Editing a nanobody against YmaF

The target was YmaF from Sporomusaceae: MSEEQERKPGHEDNEGRRGVHVHGYNTLTEVADEHQHVIMGVSAPARLAEGSHIHRVRGRTSFHVDHWHWYDVLSGPAVAMPGGQHIHYFAGETSFDDNHTHDYSGVLGLSPDVMDDDCDDDKYYMMKPKYPKRD

The starting nanobody, numbered sequentially along its chain, was: QVQLVESGGGLVQPGGSLRLSCAASGSFSRIYTAGWYRQAPGEQRESVASMLSNGRTFYADSVKGRFTISRDNAKNTVALQMNSLKPEDTAVYYCHALLRLGRRNGNYWGQGTQVTVSS

The two are predicted to dock like this:
């Protein structure tokens, strides 16, 4: 009966609100093999993790020196910023292509902090395990 | 095997200071980012301070001007100097690092150290 539970689709469990927000990013890889690539784009929507939320950051680098690389990482947890906004860090190593890789690091740009408790639907914030076994 | 170990937590009176330290050990070649998060009972974990490999830092508004993050890459440690502590700073503090392990990278957390600010 009332276990249909869920309030409204798309709003529920804060994951819906965090789940629809994204972050833009734009950074350069570190130099490898005497060149760099641009990593830019928009993150995936938020996922609850680690007592906070994270985003998947994936795509292809810019095409340069006749190739590109893939990147695919999960960001770190939210980093609070002034004004009710937040960012995330990400870093990783690109795919191995053209006999090399590039390291990269960057910041997912500001997005509003939709994790305030005015709706009180934060069952994911406190109860979800945050296990750092993401090698 | 990578391990982060925090130290320096404890009980302190309001207005006091503590210095937290986090040592990273194991087989990793690089610290991409390092930082501190905290979690009070019944609340979500929130960021406190972070540092990128290039030295850029970020602080939560609630601690800016009172807390300072620093890093010693030679010793693979990150520290958080906490001054002018308030009861609202009471929480378990967790060290977080994004590390490079060979061709892979990963997020790592310490087990937490309790900080209690109380009369």
């Amino acid at each position: 009966m009332s276990e249909e539970q869920e309030r409204k689709p798309g709003h529920e469990d804060n994951e819906g609100r965090r789940g629809v927000h994204v972050h833009g990013y734009n950074t350069l890889t570190e130099v490898a093999d005497e060149h760099q690539h641009v990593i830019m784009g928009v993150s995936a929507p938020a996922r609850l993790a680690e007592g906070s939320h994270i985003h998947r950051v994936r795509g292809r680098t810019s095409f340069h020196v006749d190739h590109w690389h893939w990147y695919d990482v999960l960001s770190g947890p939210a980093v609070a910023m002034p004004g009710g906004q937040h960012i995330h860090y990400f870093a990783g190593e690109t795919s191995f292509d053209d006999n090399h890789t590039h390291d990269y690091s960057g910041v997912l740009g500001l997005s509003p902090d939709v994790m305030d408790d005015d709706c009180d639907d934060d069952k994911y914030y406190m109860m979800k395990p945050k296990y750092p076994k993401r090698d | 095997q990578v391990q982060l170990v925090e130290s320096g937590g404890g009980l302190v009176q309001p207005g006091g200071s503590l210095r937290l330290s986090c040592a990273a050990s194991g087989s990793f070649s690089r610290i991409y980012t390092a930082g501190w998060y905290r979690q009070a009972p019944g609340e979500q974990r929130e960021s406190v301070a972070s540092m990128l490999s290039n030295g850029r830092t970020f602080y939560a508004d609630s601690v800016k001007g009172r807390f300072t993050i620093s890093r010693d890459n030679a010793k693979n440690t990150v520290a958080l100097q906490m001054n002018s502590l308030k009861p609202e700073d009471t929480a378990v503090y967790y060290c977080h690092a994004l590390l490079r392990l060979g061709r892979r990278n990963g997020n790592y957390w310490g087990q937490g150290t309790q900080v209690t600010v109380s009369s």

All structures and effects described here came from computational predictions of the interface, not from measurements.

1. The first step changed leucine 98 to serine and tyrosine 108 to lysine, both in CDR3. Leu98 had grazed the target's Phe90 and Ala91, while Tyr108 had no lasting contact. The result was a predicted loss, and the starting design remained the template. Neither new residue engaged the target, and serine was probably too small and polar for this hydrophobic spot.

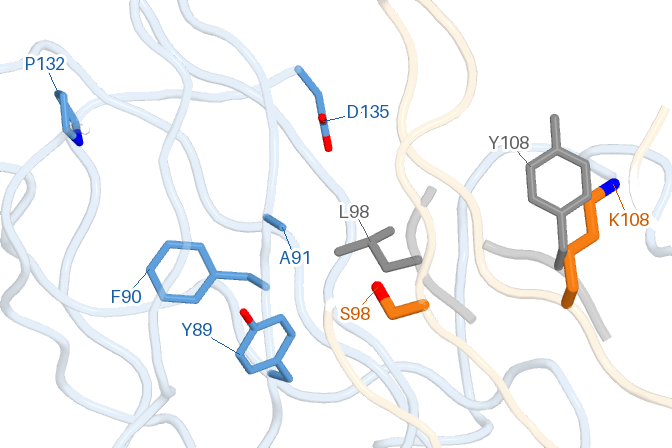
Leucine 98 to serine and tyrosine 108 to lysine near target Tyr89, Phe90 and Ala91, with old side chains gray, new ones orange and target residues blue. Here and below, any dashes link polar atoms that lie close in one sampled model; the text counts only contacts that most of the models share.

2. Four edits came together: tyrosine 32 to proline and threonine 33 to isoleucine in CDR1, with arginine 100 to phenylalanine and asparagine 105 to isoleucine in CDR3. Tyr32 had rested on target Ala91 and Thr33 on Tyr89. Arg100 had formed salt bridges with target Glu93 and Asp103, and Asn105 had brushed Ala91 through Glu93. The set was predicted to impair binding severely. No reliable pose emerged, so the cause could not be located.

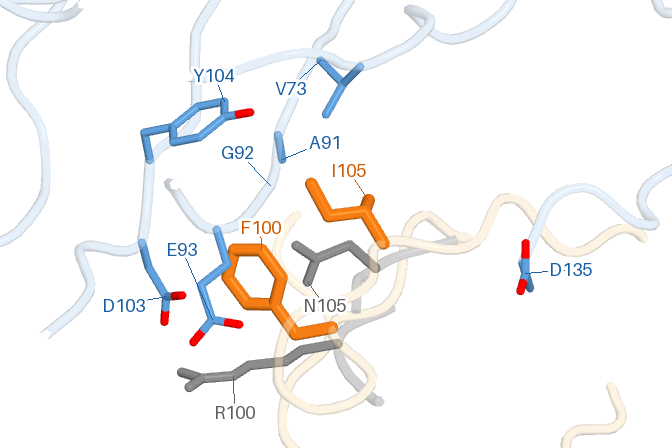
Arginine 100 to phenylalanine and asparagine 105 to isoleucine, overlaid on the template's pose near target Ala91, Glu93 and Asp103.

3. Within CDR3, this step changed arginine 103 to leucine and asparagine 105 to serine. Both had lightly touched the target around Glu93. The pair was predicted to improve binding and entered the template. Ser105 hydrogen-bonded to the backbone of target Ala91, Leu103 only grazed Glu93, and the binder's Ser50 gained a hydrogen bond to Tyr89. The added bonds may explain the gain, though neither edit was tested alone.

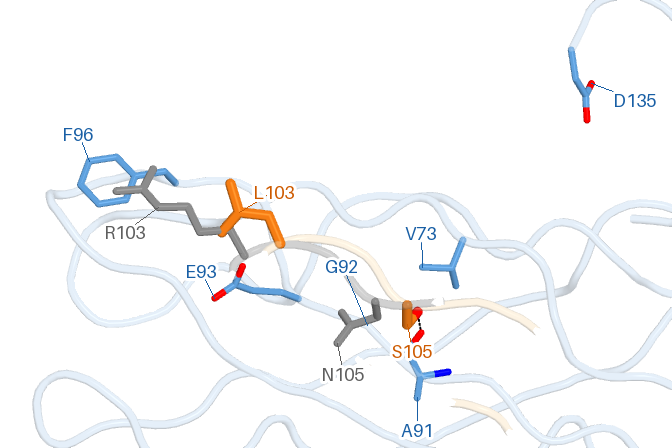
Asparagine 105 to serine and arginine 103 to leucine beside target Ala91, Gly92 and Glu93.

4. In CDR1, the edits were arginine 30 to lysine and tyrosine 32 to leucine. Arg30 had paired with target Glu30 and Asp103, while Tyr32 had lain against Ala91 and hydrogen-bonded to Asp103. A large predicted loss followed. The pose shifted, Lys30 found no steady partner, and Leu32 kept only Ala91. Preserving charge and hydrophobicity was apparently no substitute for the original shapes and hydrogen-bonding groups.

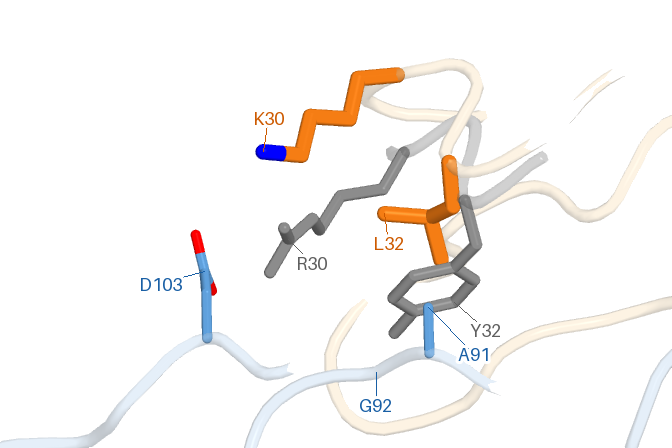
Tyrosine 32 to leucine and arginine 30 to lysine near target Ala91 and Asp103, with the old binder overlaid on the new pose.

5. This step changed phenylalanine 58 to asparagine in CDR2 and leucine 101 to proline in CDR3. Phe58 had leaned on target Met81 and Tyr89, whereas Leu101 had lacked a partner. The edits were predicted to stabilize the complex and were carried forward. Asn58 only skimmed target Val79 through Met81, but Pro101 settled against Gly92, Glu93 and Asp103. The binder's Tyr32 spread onto target Tyr89, Phe90 and Ser105. This broader packing seemingly outweighed the loss of Arg30's salt bridges and Tyr32's hydrogen bond.

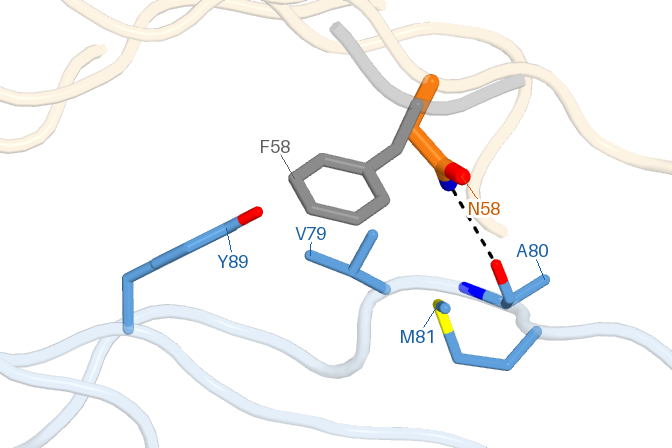
Phenylalanine 58 to asparagine beside target Val79, Met81 and Tyr89.

6. The edits were tyrosine 32 to glycine, leucine 52 to tyrosine in CDR2, and leucine 99 to aspartate and arginine 100 to leucine in CDR3. Tyr32 had covered target Tyr89 through Ala91 and Ser105, and Leu52 had rested on Tyr89. Leu99 and Arg100 had grazed target Ala91 and Ser105, respectively. Binding was predicted to be greatly impaired, and no dependable pose was found. Removing the broadly packed ring was one plausible cause among several.

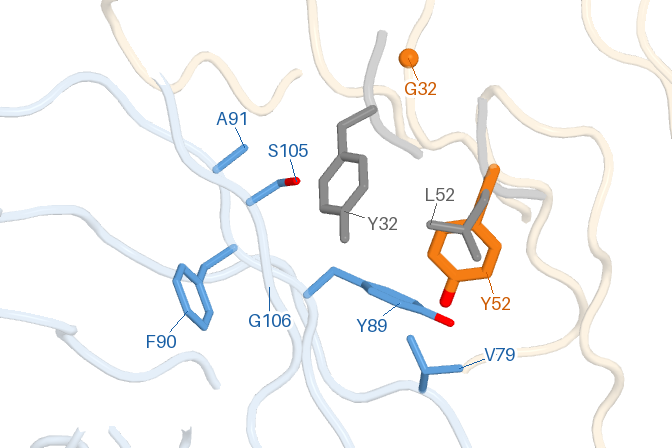
Tyrosine 32 to glycine and leucine 52 to tyrosine, overlaid on the template's pose near target Tyr89, Phe90 and Ala91.

7. Two binder residues that touched target Tyr89 were changed: tyrosine 32 to glutamine and leucine 52 to aspartate. This gave a predicted loss. In a shifted pose, Asp52 still met Tyr89, but Gln32 held only Ala91, and Pro101 left target Gly92 and Glu93. A restored salt bridge from Arg100 to target Asp103 apparently could not repay the lost packing.

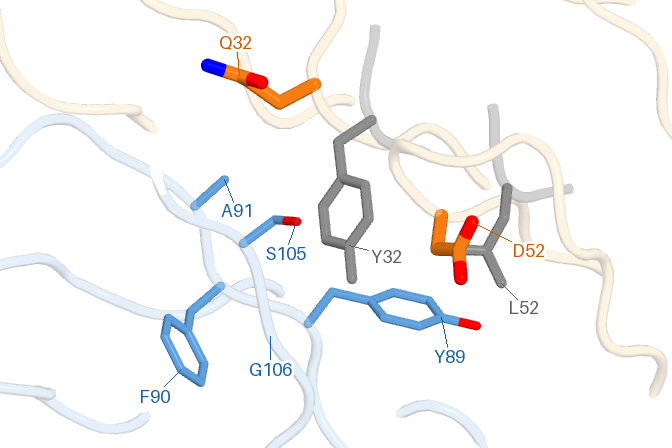
Tyrosine 32 to glutamine and leucine 52 to aspartate near target Tyr89, Phe90 and Ala91.

8. This step changed arginine 100 to lysine and proline 101 to leucine. Arg100 had brushed target Ser105, and Pro101 had lain against Gly92, Glu93 and Asp103. Predicted binding was essentially unchanged, and the template was kept. The pose moved, Lys100 bridged to target Glu93 and Asp103, and Arg30 regained its salt bridges. Leu101 lost contact, however, and Tyr32 gave up much of its packing. Charge pairing and packing seemed to trade about evenly.

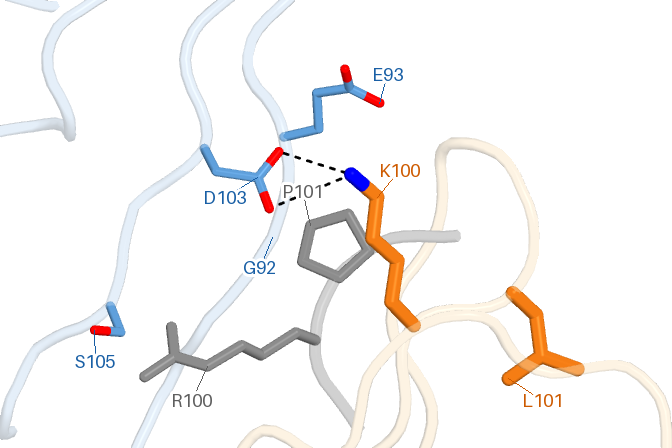
Arginine 100 to lysine and proline 101 to leucine near target Gly92, Glu93 and Asp103.

9. The edits were tyrosine 32 to threonine, serine 50 to threonine in CDR2, arginine 100 to leucine, and asparagine 107 to aspartate in CDR3. Tyr32 had covered the target patch around Phe90, while Ser50 and Arg100 had grazed target Val79 and Ser105. Asn107 had hydrogen-bonded to the backbone of target Ser75. The set was predicted to destabilize the complex greatly. The nanobody docked differently, with Thr32 on target Glu50, Leu100 on Ile54 and Leu74, and Asp107 paired with Arg47, suggesting that the original fit had been disrupted.

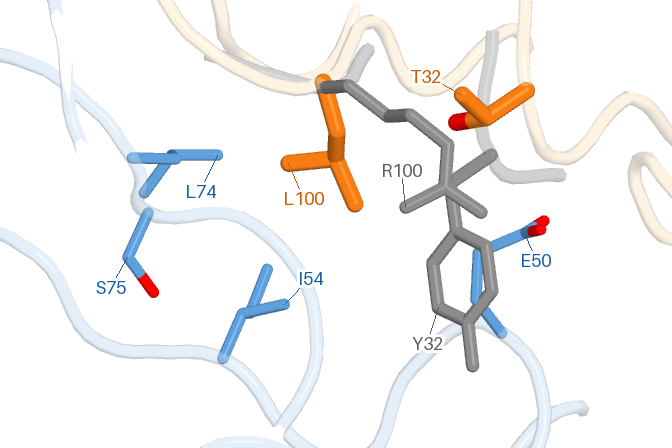
Tyrosine 32 to threonine and arginine 100 to leucine near target Glu50, Ile54 and Leu74, with the old binder overlaid on the new pose.

10. Two CDR3 edits followed, proline 101 to tyrosine and asparagine 107 to aspartate. Pro101 had sat against target Gly92, Glu93 and Asp103, and Asn107 had bonded to the Ser75 backbone. The predicted loss was large, with no trustworthy pose. Aspartate lacks asparagine's hydrogen-bond donor, and tyrosine lacks proline's backbone constraint, so either could have contributed.

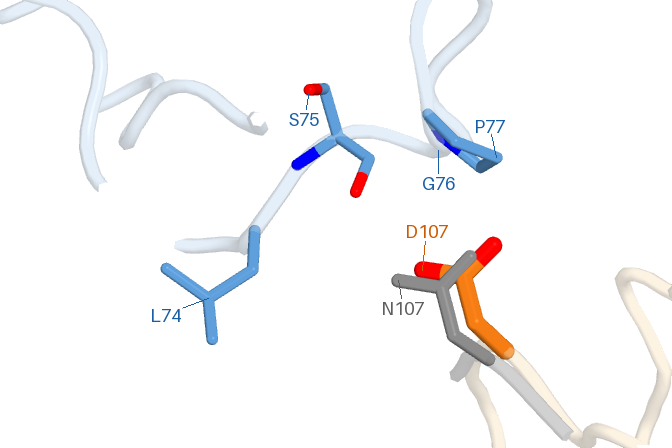
Asparagine 107 to aspartate, overlaid on the template's pose beside target Leu74, Ser75 and Gly76.

11. This step changed leucine 98 to tryptophan and proline 101 to glycine. Leu98 had nestled against target Tyr89 and Phe90, and Pro101 against the region around Glu93. The pair was predicted to impair binding sharply. Trp98 reached target Ser75, Gly76, Phe90 and Ala91, but Gly101 made no stable contact and Tyr32 left Tyr89 and Phe90. The bulky indole may have displaced its neighbor while glycine loosened the loop.

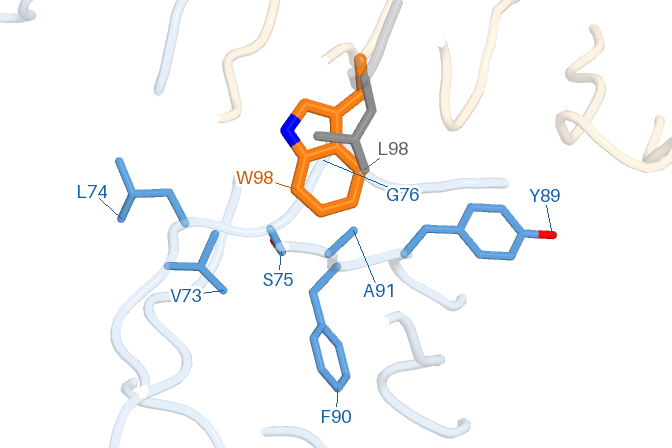
Leucine 98 to tryptophan among target Ser75, Gly76, Phe90 and Ala91.

12. The edits were tyrosine 32 to asparagine and serine 50 to phenylalanine. Tyr32 had spanned target Tyr89 through Ala91 and Ser105, whereas Ser50 had only skimmed Val79. A heavy predicted loss resulted. Phe50 lay against target Val79 and Tyr89, but Asn32 retained only Ala91. A ring at position 50 apparently could not replace the one at 32, and may itself have been too bulky.

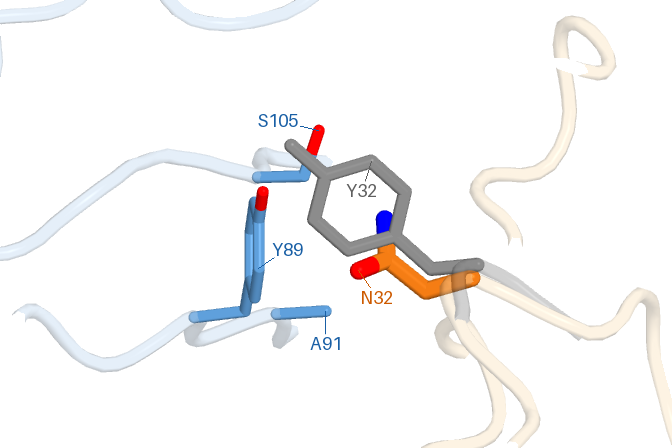
Tyrosine 32 to asparagine near target Tyr89, Ala91 and Ser105, with the old binder overlaid on the new pose.

13. This step changed leucine 98 to methionine and asparagine 107 to glycine. Leu98 had contacted target Tyr89 and Phe90, and Asn107 the Ser75 backbone. The complex was predicted to be destabilized. Met98 kept both aromatic partners and added target Gly76, but Gly107 made no contact, and Tyr32 and Pro101 each lost some packing. The missing backbone hydrogen bond was a likely contributor.

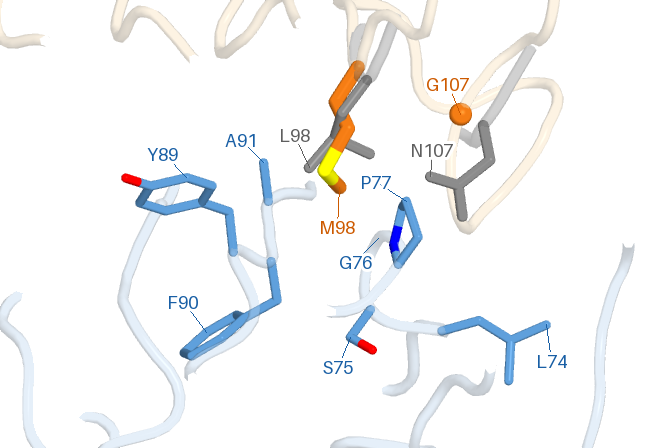
Leucine 98 to methionine and asparagine 107 to glycine near target Ser75, Gly76, Tyr89 and Phe90.

14. The edits were tyrosine 32 to leucine, alanine 34 to valine in CDR1, asparagine 58 to alanine, and proline 101 to serine. Tyr32 and Pro101 had together covered target Tyr89 through Glu93, Asn58 had grazed Val79 through Met81, and Ala34 had no partner. The outcome was a predicted loss. Leu32 held only target Ser105, Ser101 and Ala58 made glancing contacts, and Val34 made none. Thinner coverage of that target strand probably mattered.

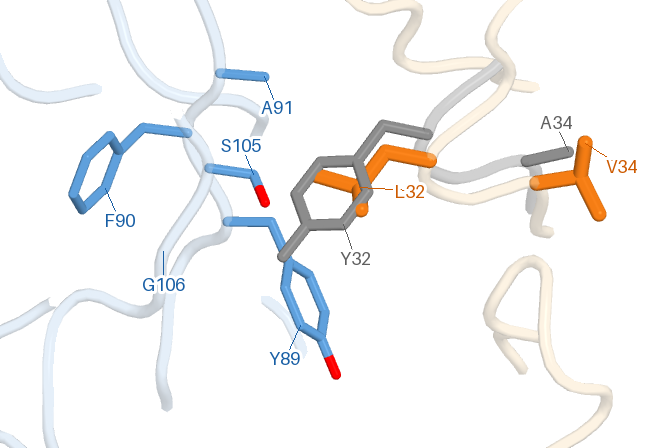
Tyrosine 32 to leucine and alanine 34 to valine near target Tyr89, Ala91 and Ser105.

15. In CDR2, this step changed leucine 52 to proline and asparagine 58 to valine. Leu52 had rested on target Tyr89, and Asn58 had brushed Val79 through Met81. No appreciable change in binding was predicted, so the template stood. Pro52 kept the Tyr89 contact, and Val58 packed against Val79 and Met81. This region seemed to tolerate compact nonpolar residues without rewarding them.

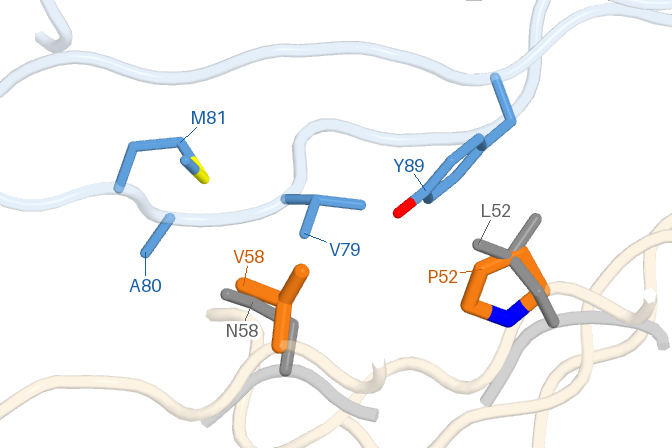
Asparagine 58 to valine and leucine 52 to proline beside target Val79, Met81 and Tyr89.

16. The edits were arginine 56 to glutamine in CDR2, with leucine 99 to valine, arginine 100 to alanine and serine 105 back to asparagine in CDR3. Leu99 and Arg100 had grazed target Ala91 and Ser105, while the binder's Arg56 and Ser105 had no steady partners. The set brought a predicted gain and became the template. Ala100 packed against target Ala91 and Asn105 against Leu74, whereas Gln56 and Val99 stayed free. The binder's Leu98 reached target Gly76, and its Arg104 reached Asp72, though close to the target's like-charged Arg56. Tyr32 left Tyr89 and Phe90. A better-seated CDR3 was the likely benefit, but no single edit could be credited.

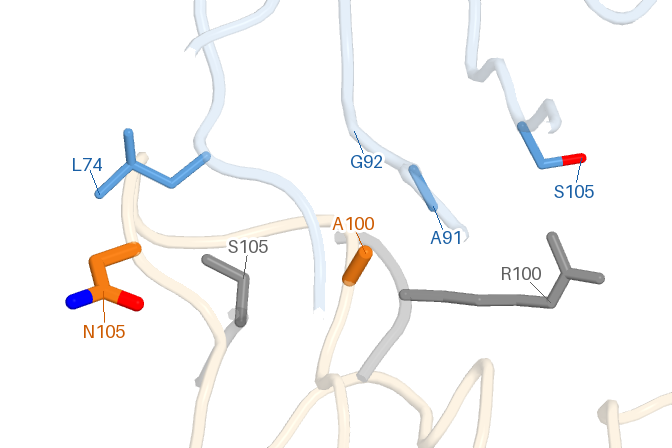
Arginine 100 to alanine and serine 105 to asparagine near target Leu74, Ala91 and Ser105.

17. This step changed tyrosine 32 to proline and histidine 96 to arginine in CDR3. Tyr32 had lain against target Ala91 and Ser105, and His96 against Pro77. The pair was predicted to destabilize the complex severely, leaving no credible pose. Proline may have distorted CDR1, and a long, charged arginine may have fitted poorly against Pro77.

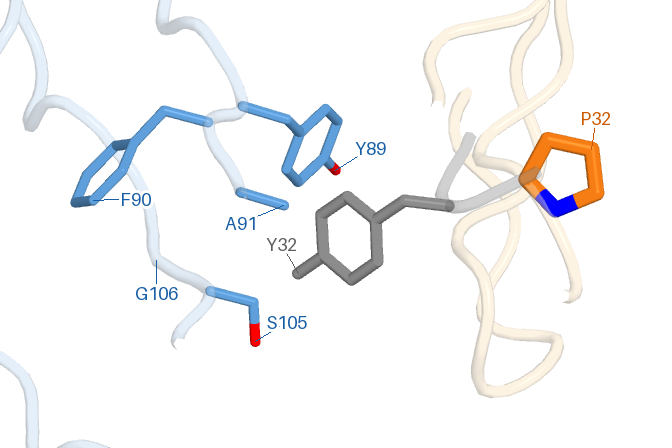
Tyrosine 32 to proline, overlaid on the template's pose near target Tyr89, Ala91 and Ser105.

The best design was the template from step 16, with a confidently modelled interface and a large predicted gain over the start. It carried Gln56, Asn58, Val99, Ala100, Pro101 and Leu103, with position 105 restored to asparagine.

Its sequence was: QVQLVESGGGLVQPGGSLRLSCAASGSFSRIYTAGWYRQAPGEQRESVASMLSNGQTNYADSVKGRFTISRDNAKNTVALQMNSLKPEDTAVYYCHALVAPGLRNGNYWGQGTQVTVSS

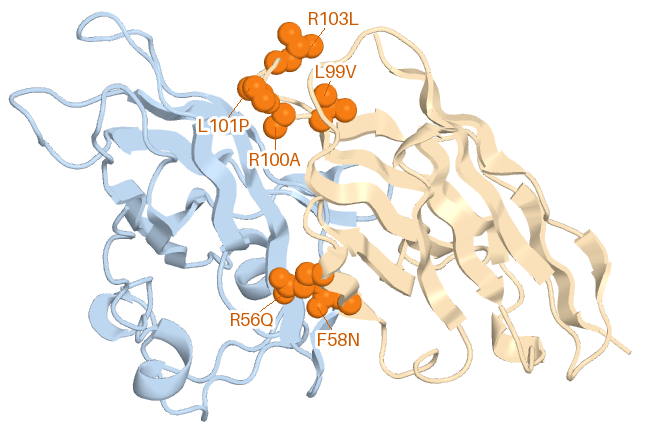
The whole final complex, with the target pale blue, the binder pale orange and side chains that differ from the start as orange spheres.

The predictions favored close packing along the target strand from Tyr89 to Glu93. That meant tyrosine at binder position 32, a medium-sized hydrophobic leucine at 98, and compact residues such as Ala100 and Pro101, with Thr33, Leu52 and Asn58 meeting target Tyr89. Along the neighboring target stretch from Asp72 to Ala80, they favored Asn107 for a backbone hydrogen bond, Asn105 against Leu74, and Arg104 for a salt bridge to Asp72. The binder's His96 and framework residues Tyr37 and Trp109 surrounded target Pro77, while its Arg45 and Ser47 bonded to the target backbone.

The predictions argued against replacing Tyr32, Leu98 or Asn107, since every variant that did so fared worse, although always alongside other edits. They also discouraged giving up packing merely to gain charge pairs, because the salt bridges to target Glu93 and Asp103 were dispensable once the loops fitted closely.